User: The target is a metallopeptidase domain-containing protein from Actinomycetes, possibly just one domain.

Target sequence: MGVCDVLDGWDDAGPNSGRVDDVRGFVDELLESWGFDAPNWSDQMPAGYEDAAGVYTRNDDTIHLNPDIFEGDASDALNVAIHEGLHASMDQMGWNDPDLLEELMAAGAGYQALEDLVQGCQNPTESGAPSDMPSYPWVSSEG

Starting minibinder: MSINELFDYLRDVSREYVRERAKLSDSEAERRLRENFQDRVEGYLSVVVDNEGESLDKEVLKLMLMVLGIMRIFGGKYDRLYERVRRLLEAR

Computed backbone of the complex, before any changes:
């Protein structure tokens, strides 16, 4: 499942099941495409983090996504979920440097870049994201 | 290259980037710094892959894919190197 598939189904999917399943599936596939194991998922925020958009808990390898993030735009939910997926990937490599995580998010996953990809899904001939591109957001050529 | 050598490289360049970004308040200057950082990392990884790609351990390839994947998720700029690394990992 790629980002364009999540976006295409977002308005018809419900915030309590369909959107959640799409976002979790996208992140599972993203991590697996990089050779990492998919994490566990929870819709219950840990105690003390009830207002956070997402949390990754290392002790049980679980991404927690606040149900509120599914009430709005797909791009916001995807950004939160990808951020927590990076925590899970780094944990699998034994990496505990939060500055590097912030750098990787800042370098690659900026909100403007996600908005540009959304535009490409809707206008494939204008932005260099044509309709025949692969379904994944990292847009590999057919090679 | 070993996994620790790649972690050390990424740590060093990220700390430099964070230090330089902290001096900026202009969003266009921040964007240019970020793009220069991304290009620098891609260039480094490209040289490593060109010189020793066939001999890189799986863990090194996975870290490279994660870094390149993040940089290309939202920009699309580094597709060729990403696909080269992906194929190397799959061949393992």
């Amino acid at each position: 499942m790629g980002v364009c598939d999540v976006l295409d189904g977002w308005d018809d999917a419900g915030p309590n099941s369909g959107r959640v399943d799409d976002v979790r599936g996208f992140v599972d596939e993203l991590l697996e495409s990089w050779g990492f194991d998919a994490p566990n998922w929870s819709d219950q925020m840990p105690a003390g983090y009830e207002d956070a958009a997402g949390v990754y808990t290392r002790n049980d390898d679980t991404i927690h996504l606040n149900p509120d993030i599914f009430e709005g735009d797909a791009s916001d939910a995807l950004n939160v979920a990808i951020h927590e997926g990076l925590h899970a990937s780094m944990d699998q490599m034994g990496w505990n440097d939060p500055d590097l995580l912030e750098e990787l998010m800042a370098a690659g996953a900026g909100y403007q870049a996600l908005e540009d990809l959304v535009q490409g899904c809707q206008n494939p001939t204008e932005s260099g994201a044509p309709s025949d591109m692969p379904s994944y957001p990292w847009v590999s050529s057919e090679g | 290259m070993s996994i620790n050598e790649l972690f050390d490289y990424l740590r060093d360049v990220s700390r430099e980037y964070v230090r330089e970004r902290a001096k900026l308040s202009d969003s266009e200057a921040e964007r240019r710094l970020r793009e220069n950082f991304q290009d620098r990392v891609e260039g480094y990884l490209s040289v490593v892959v060109d010189n020793e790609g066939e001999s890189l351990d799986k863990e090194v390839l996975k870290l490279m894919l994660m870094v390149l994947g993040i940089m290309r998720i939202f920009g699309g700029k580094y597709d060729r190197l990403y696909e080269r690394v992906r194929r190397l990992l799959e061949a393992r």

Reply: All structures and binding outcomes here come from computation, not measurement.

User: What does changing the binder's arginine 72 to methionine, in helix 3, do?

Reply: Predicted affinity is higher. The pose shifts, but neither side chain touches the target consistently, so contacts don't explain the gain. This candidate becomes the template, the design that further substitutions build on.

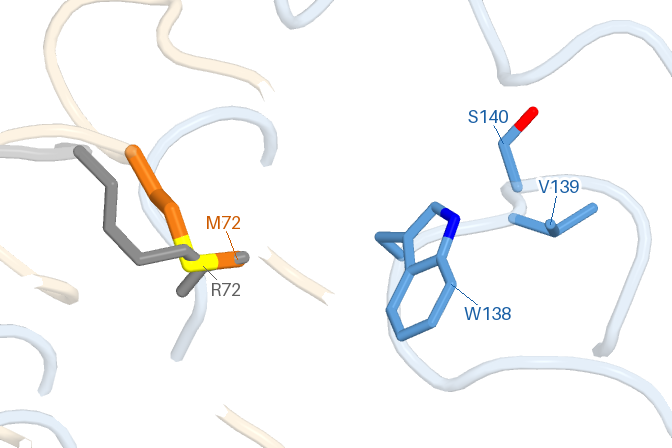
Arginine 72 to methionine, with the old side chain gray, the new one orange, and target Trp138, Val139 and Ser140 blue. Only one of the repeated predictions is pictured each time, with dashes for its possible hydrogen bonds; only those that persist from model to model count as bonds in the text.

User: And lysine 62 to tryptophan with glycine 69 to isoleucine, both in helix 3?

Reply: The calculation strongly disfavors the pair, and no reliable pose emerges. Lys62 had hydrogen-bonded to the target's Gly35 backbone and lain against Phe36, while Gly69 grazed its Trp34. Either larger side chain might crowd this surface.

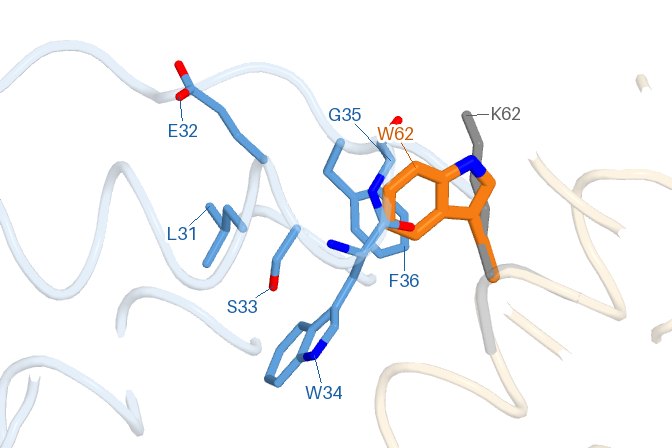
Lysine 62 to tryptophan, overlaid on the template's pose, near target residues Leu31 to Phe36.

User: Leucine 65 to valine, in the same helix?

Reply: It is a poorer predicted binder. Both side chains rest on the target's Trp34, but binder Ile70 loses touch with that ring. The shorter valine may support this hydrophobic cluster less well.

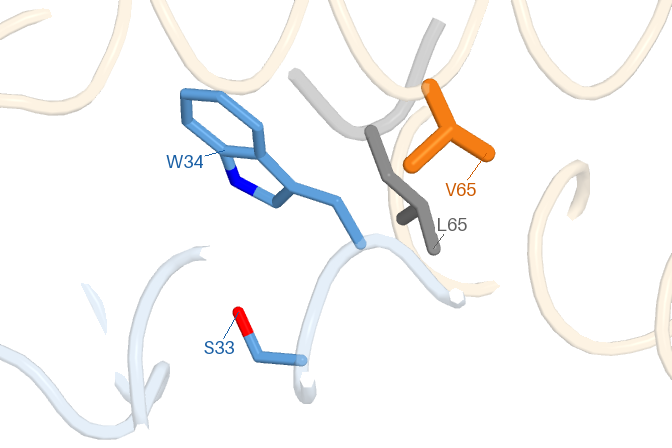
Leucine 65 to valine beside target Ser33 and Trp34.

User: What about arginine 11 to lysine in helix 1, with leucine 63 to glutamate in helix 3?

Reply: Predicted affinity is much lower, with no dependable pose. Arg11 had formed a salt bridge with target Asp97, and Leu63 had nestled against target Met93 and Trp95. Burying a charge there is plausibly costly, though the substitutions' effects cannot be separated.

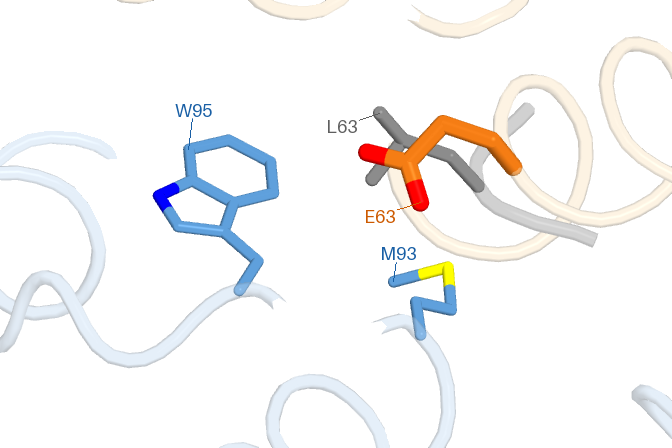
Leucine 63 to glutamate beside target Met93 and Trp95.

User: Phenylalanine 7 to lysine in helix 1, with glutamine 38 to tyrosine in helix 2?

Reply: The calculation favors this candidate, which becomes the template. In a shifted pose, Lys7 keeps phenylalanine's contact with target Trp95 and adds a hydrogen bond to the Met93 backbone. Gln38 only brushed target Gly108, whereas Tyr38 lies against Leu104 and Met105 and hydrogen-bonds to the Leu104 backbone. Either or both could be responsible.

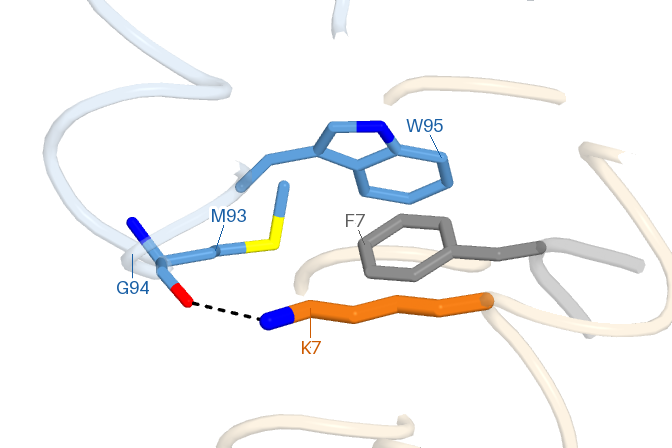
Phenylalanine 7 to lysine beside target Met93, Gly94 and Trp95.

User: What if we revert methionine 72 to arginine?

Reply: Predicted affinity is lower. In the current template, Met72 sits against the target's Tyr136 and Trp138. Arginine makes no lasting contact, and binder Tyr82 loses both rings too, suggesting that this aromatic patch prefers an uncharged, hydrophobic partner.

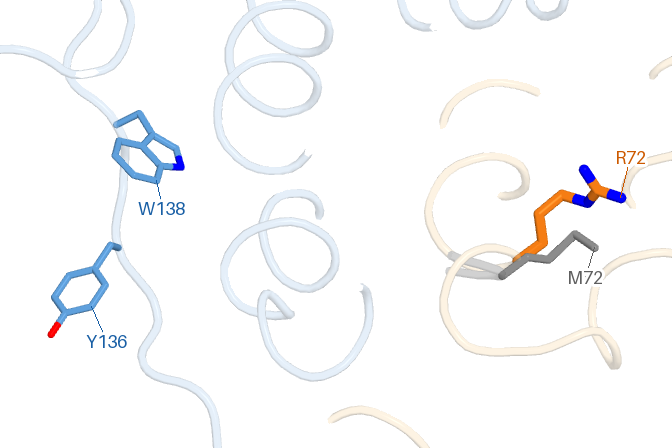
Methionine 72 to arginine beside target Tyr136 and Trp138.

User: Isoleucine 70 to leucine, in helix 3?

Reply: The calculation disfavors it. The side chain keeps target Trp34 but trades Met105 for Leu86, which binder Met66 stops touching. Since the two isomers are similarly hydrophobic, shape probably matters here.

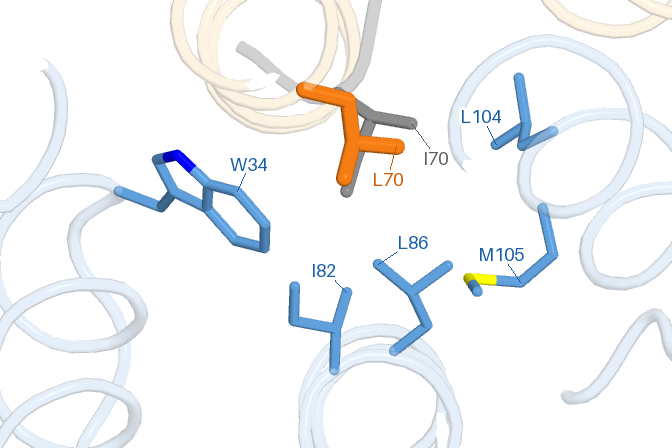
Isoleucine 70 to leucine among target Trp34, Ile82, Leu86, Leu104 and Met105.

User: Leucine 65 to tryptophan?

Reply: This is a far poorer predicted binder. Tryptophan reaches target Gly35 as well as Trp34, but the pose moves and binder Lys62 loses its hydrogen bond to Gly35. With valine also disfavored, leucine seems a good fit for the space.

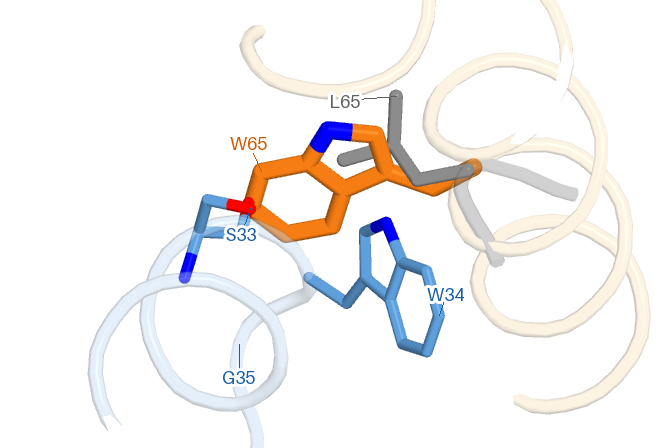
Leucine 65 to tryptophan beside target Ser33, Trp34 and Gly35.

User: Serine 14 to glycine in helix 1, with glycine 69 to leucine?

Reply: Predicted affinity falls steeply, and the pose is uncertain. Ser14 had touched target Leu100, while Gly69 skimmed Trp34 and Trp138. Glycine could weaken helix 1, or leucine could crowd those rings. Both candidates that enlarge position 69 lack a reliable pose, but each carries another substitution.

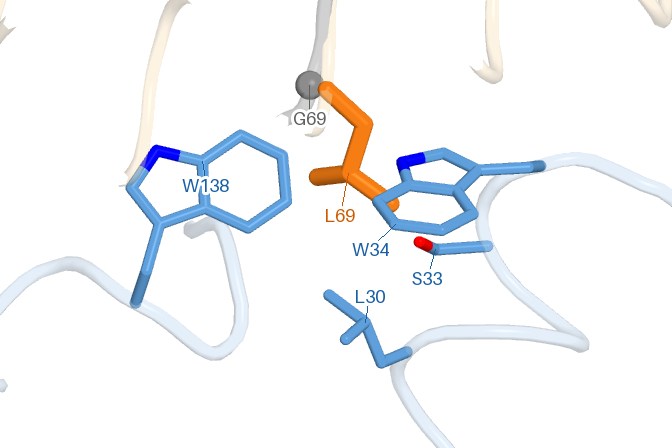
Glycine 69 to leucine, overlaid on the template's pose, near target Leu30, Ser33, Trp34 and Trp138.

User: Serine 27 to proline, in helix 2?

Reply: It is a better predicted binder and becomes the template. Neither residue has a stable target contact, but the pose adjusts, bringing binder Leu10, Arg11 and Ser14 against target Leu100, Asp97 and Asp99, respectively. Proline may act indirectly by stiffening the backbone.

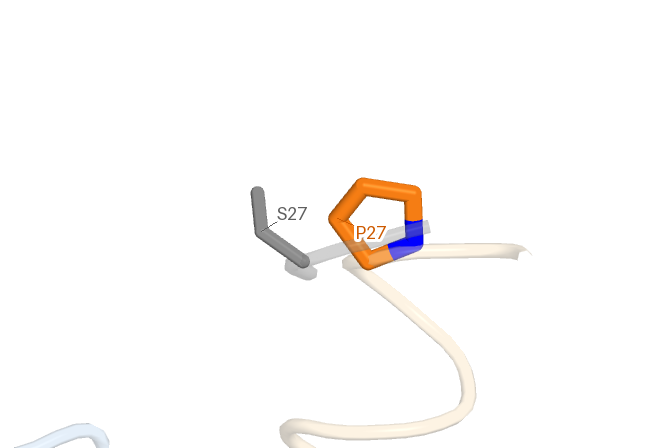
Serine 27 to proline, with no target residue near enough to show.

User: Arginine 11 to histidine with tyrosine 17 to phenylalanine, both in helix 1?

Reply: The pair is heavily disfavored by the calculation. Arg11 had leaned on target Asp97, and His11 hydrogen-bonds to both Asp97 and Glu103. Residue 17 moves from target Glu103 to Ala107. However, the shifted binder loses Lys7's backbone hydrogen bond and Leu10's contacts with target Trp95 and Leu100, which may outweigh the new bonds.

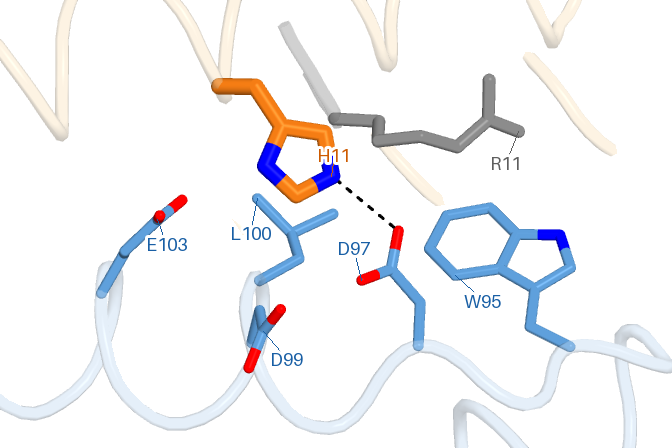
Arginine 11 to histidine near target Trp95, Asp97, Asp99, Leu100 and Glu103.

User: Serine 14 to leucine?

Reply: Predicted affinity drops. Serine sat against target Asp99 and Leu100, whereas leucine meets Glu103 and Leu104. The same Lys7 and Leu10 interactions disappear, so the extra bulk may displace helix 1.

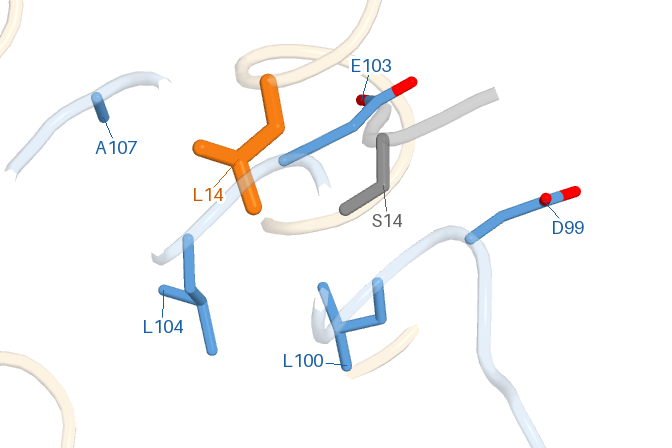
Serine 14 to leucine near target Asp99, Leu100, Glu103, Leu104 and Ala107.

User: Glutamate 35 to arginine, in helix 2?

Reply: The result is a poorer predicted binder. Glutamate hardly reached target Ala107, and arginine finds no steady partner. Binder Arg11 gains a salt bridge with target Asp97, while Arg21 loses one with Glu103, so any effect is probably indirect.

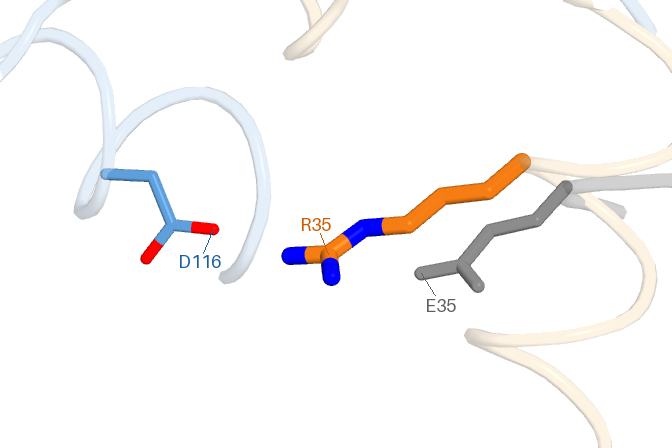
Glutamate 35 to arginine near target Asp116.

User: Arginine 21 to valine in helix 1, with glutamate 59 to serine in helix 3?

Reply: Predicted affinity is far lower. Valine cannot replace Arg21's salt bridges with target Glu102 and Glu103. Ser59 only grazes target Met93, where glutamate had no regular contact. The pose shifts, again costing the Lys7 and Leu10 interactions. Lost charge pairing is a plausible cause, though neither substitution is tested alone.

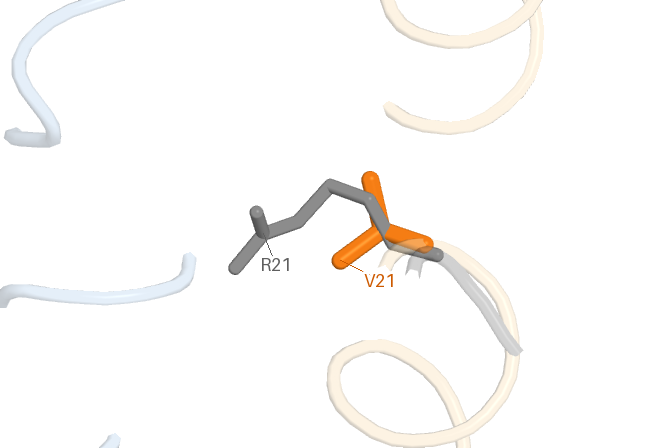
Arginine 21 to valine, with the template overlaid on the new pose and no target residue close enough to show.

User: Arginine 11 to tyrosine?

Reply: The calculation disfavors it sharply. Arginine's contact with target Asp97 gives way to a faint touch on Asp99, and binder Arg15 loses its salt bridge to Asp99. A long, positive side chain seems better suited to this acidic stretch.

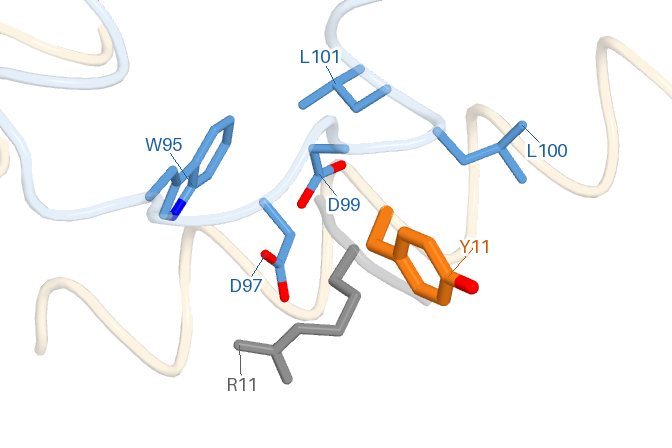
Arginine 11 to tyrosine near target Trp95, Asp97, Asp99, Leu100 and Leu101.

User: Lysine 7 to tyrosine?

Reply: This candidate is a much poorer predicted binder. Tyrosine keeps target Trp95 and hydrogen-bonds to Asp97, but gives up the bond to the Met93 backbone. The pose changes and binder Leu10 and Arg11 lose contacts, suggesting that lysine helps seat helix 1.

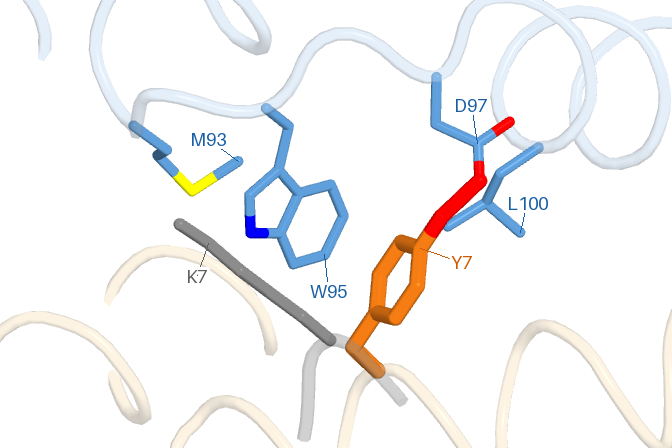
Lysine 7 to tyrosine near target Met93, Trp95, Asp97 and Leu100.

User: Which design comes out best, and what does this target want?

Reply: The best carries arginine 72 to methionine, phenylalanine 7 to lysine, glutamine 38 to tyrosine and serine 27 to proline. Its predicted affinity is far higher than the starting design's, and its interface is confidently modelled.

Final sequence: MSINELKDYLRDVSREYVRERAKLSDPEAERRLRENFYDRVEGYLSVVVDNEGESLDKEVLKLMLMVLGIMMIFGGKYDRLYERVRRLLEAR

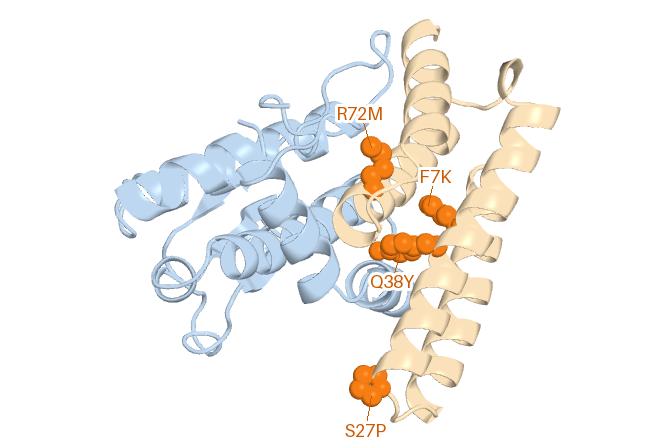
The final complex, with the target pale blue, the binder pale orange and the substituted side chains as orange spheres.

The predictions favor a closely fitted hydrophobic face on binder helix 3. Leu63 covers target Met93 and Trp95, while Leu65, Met66 and Ile70 gather around target Trp34, and Met72 meets target Tyr136 and Trp138. At the margins, binder Lys7, Tyr38 and Lys62 hydrogen-bond to the target's backbone.

On helix 1, they favor a small Ser14, hydrophobic Leu10, and arginines at 11, 15 and 21 facing the target's acidic Asp97, Asp99, Glu102 and Glu103. Proline is preferred at binder position 27, away from the interface.

Avoid resizing Leu65, reshaping Ile70, enlarging Ser14, and placing arginine at 35 or 72 or tyrosine at 7 or 11. Charge at 63, bulk at 62 or 69, and removing Arg21 also look risky, though that evidence comes only from paired substitutions.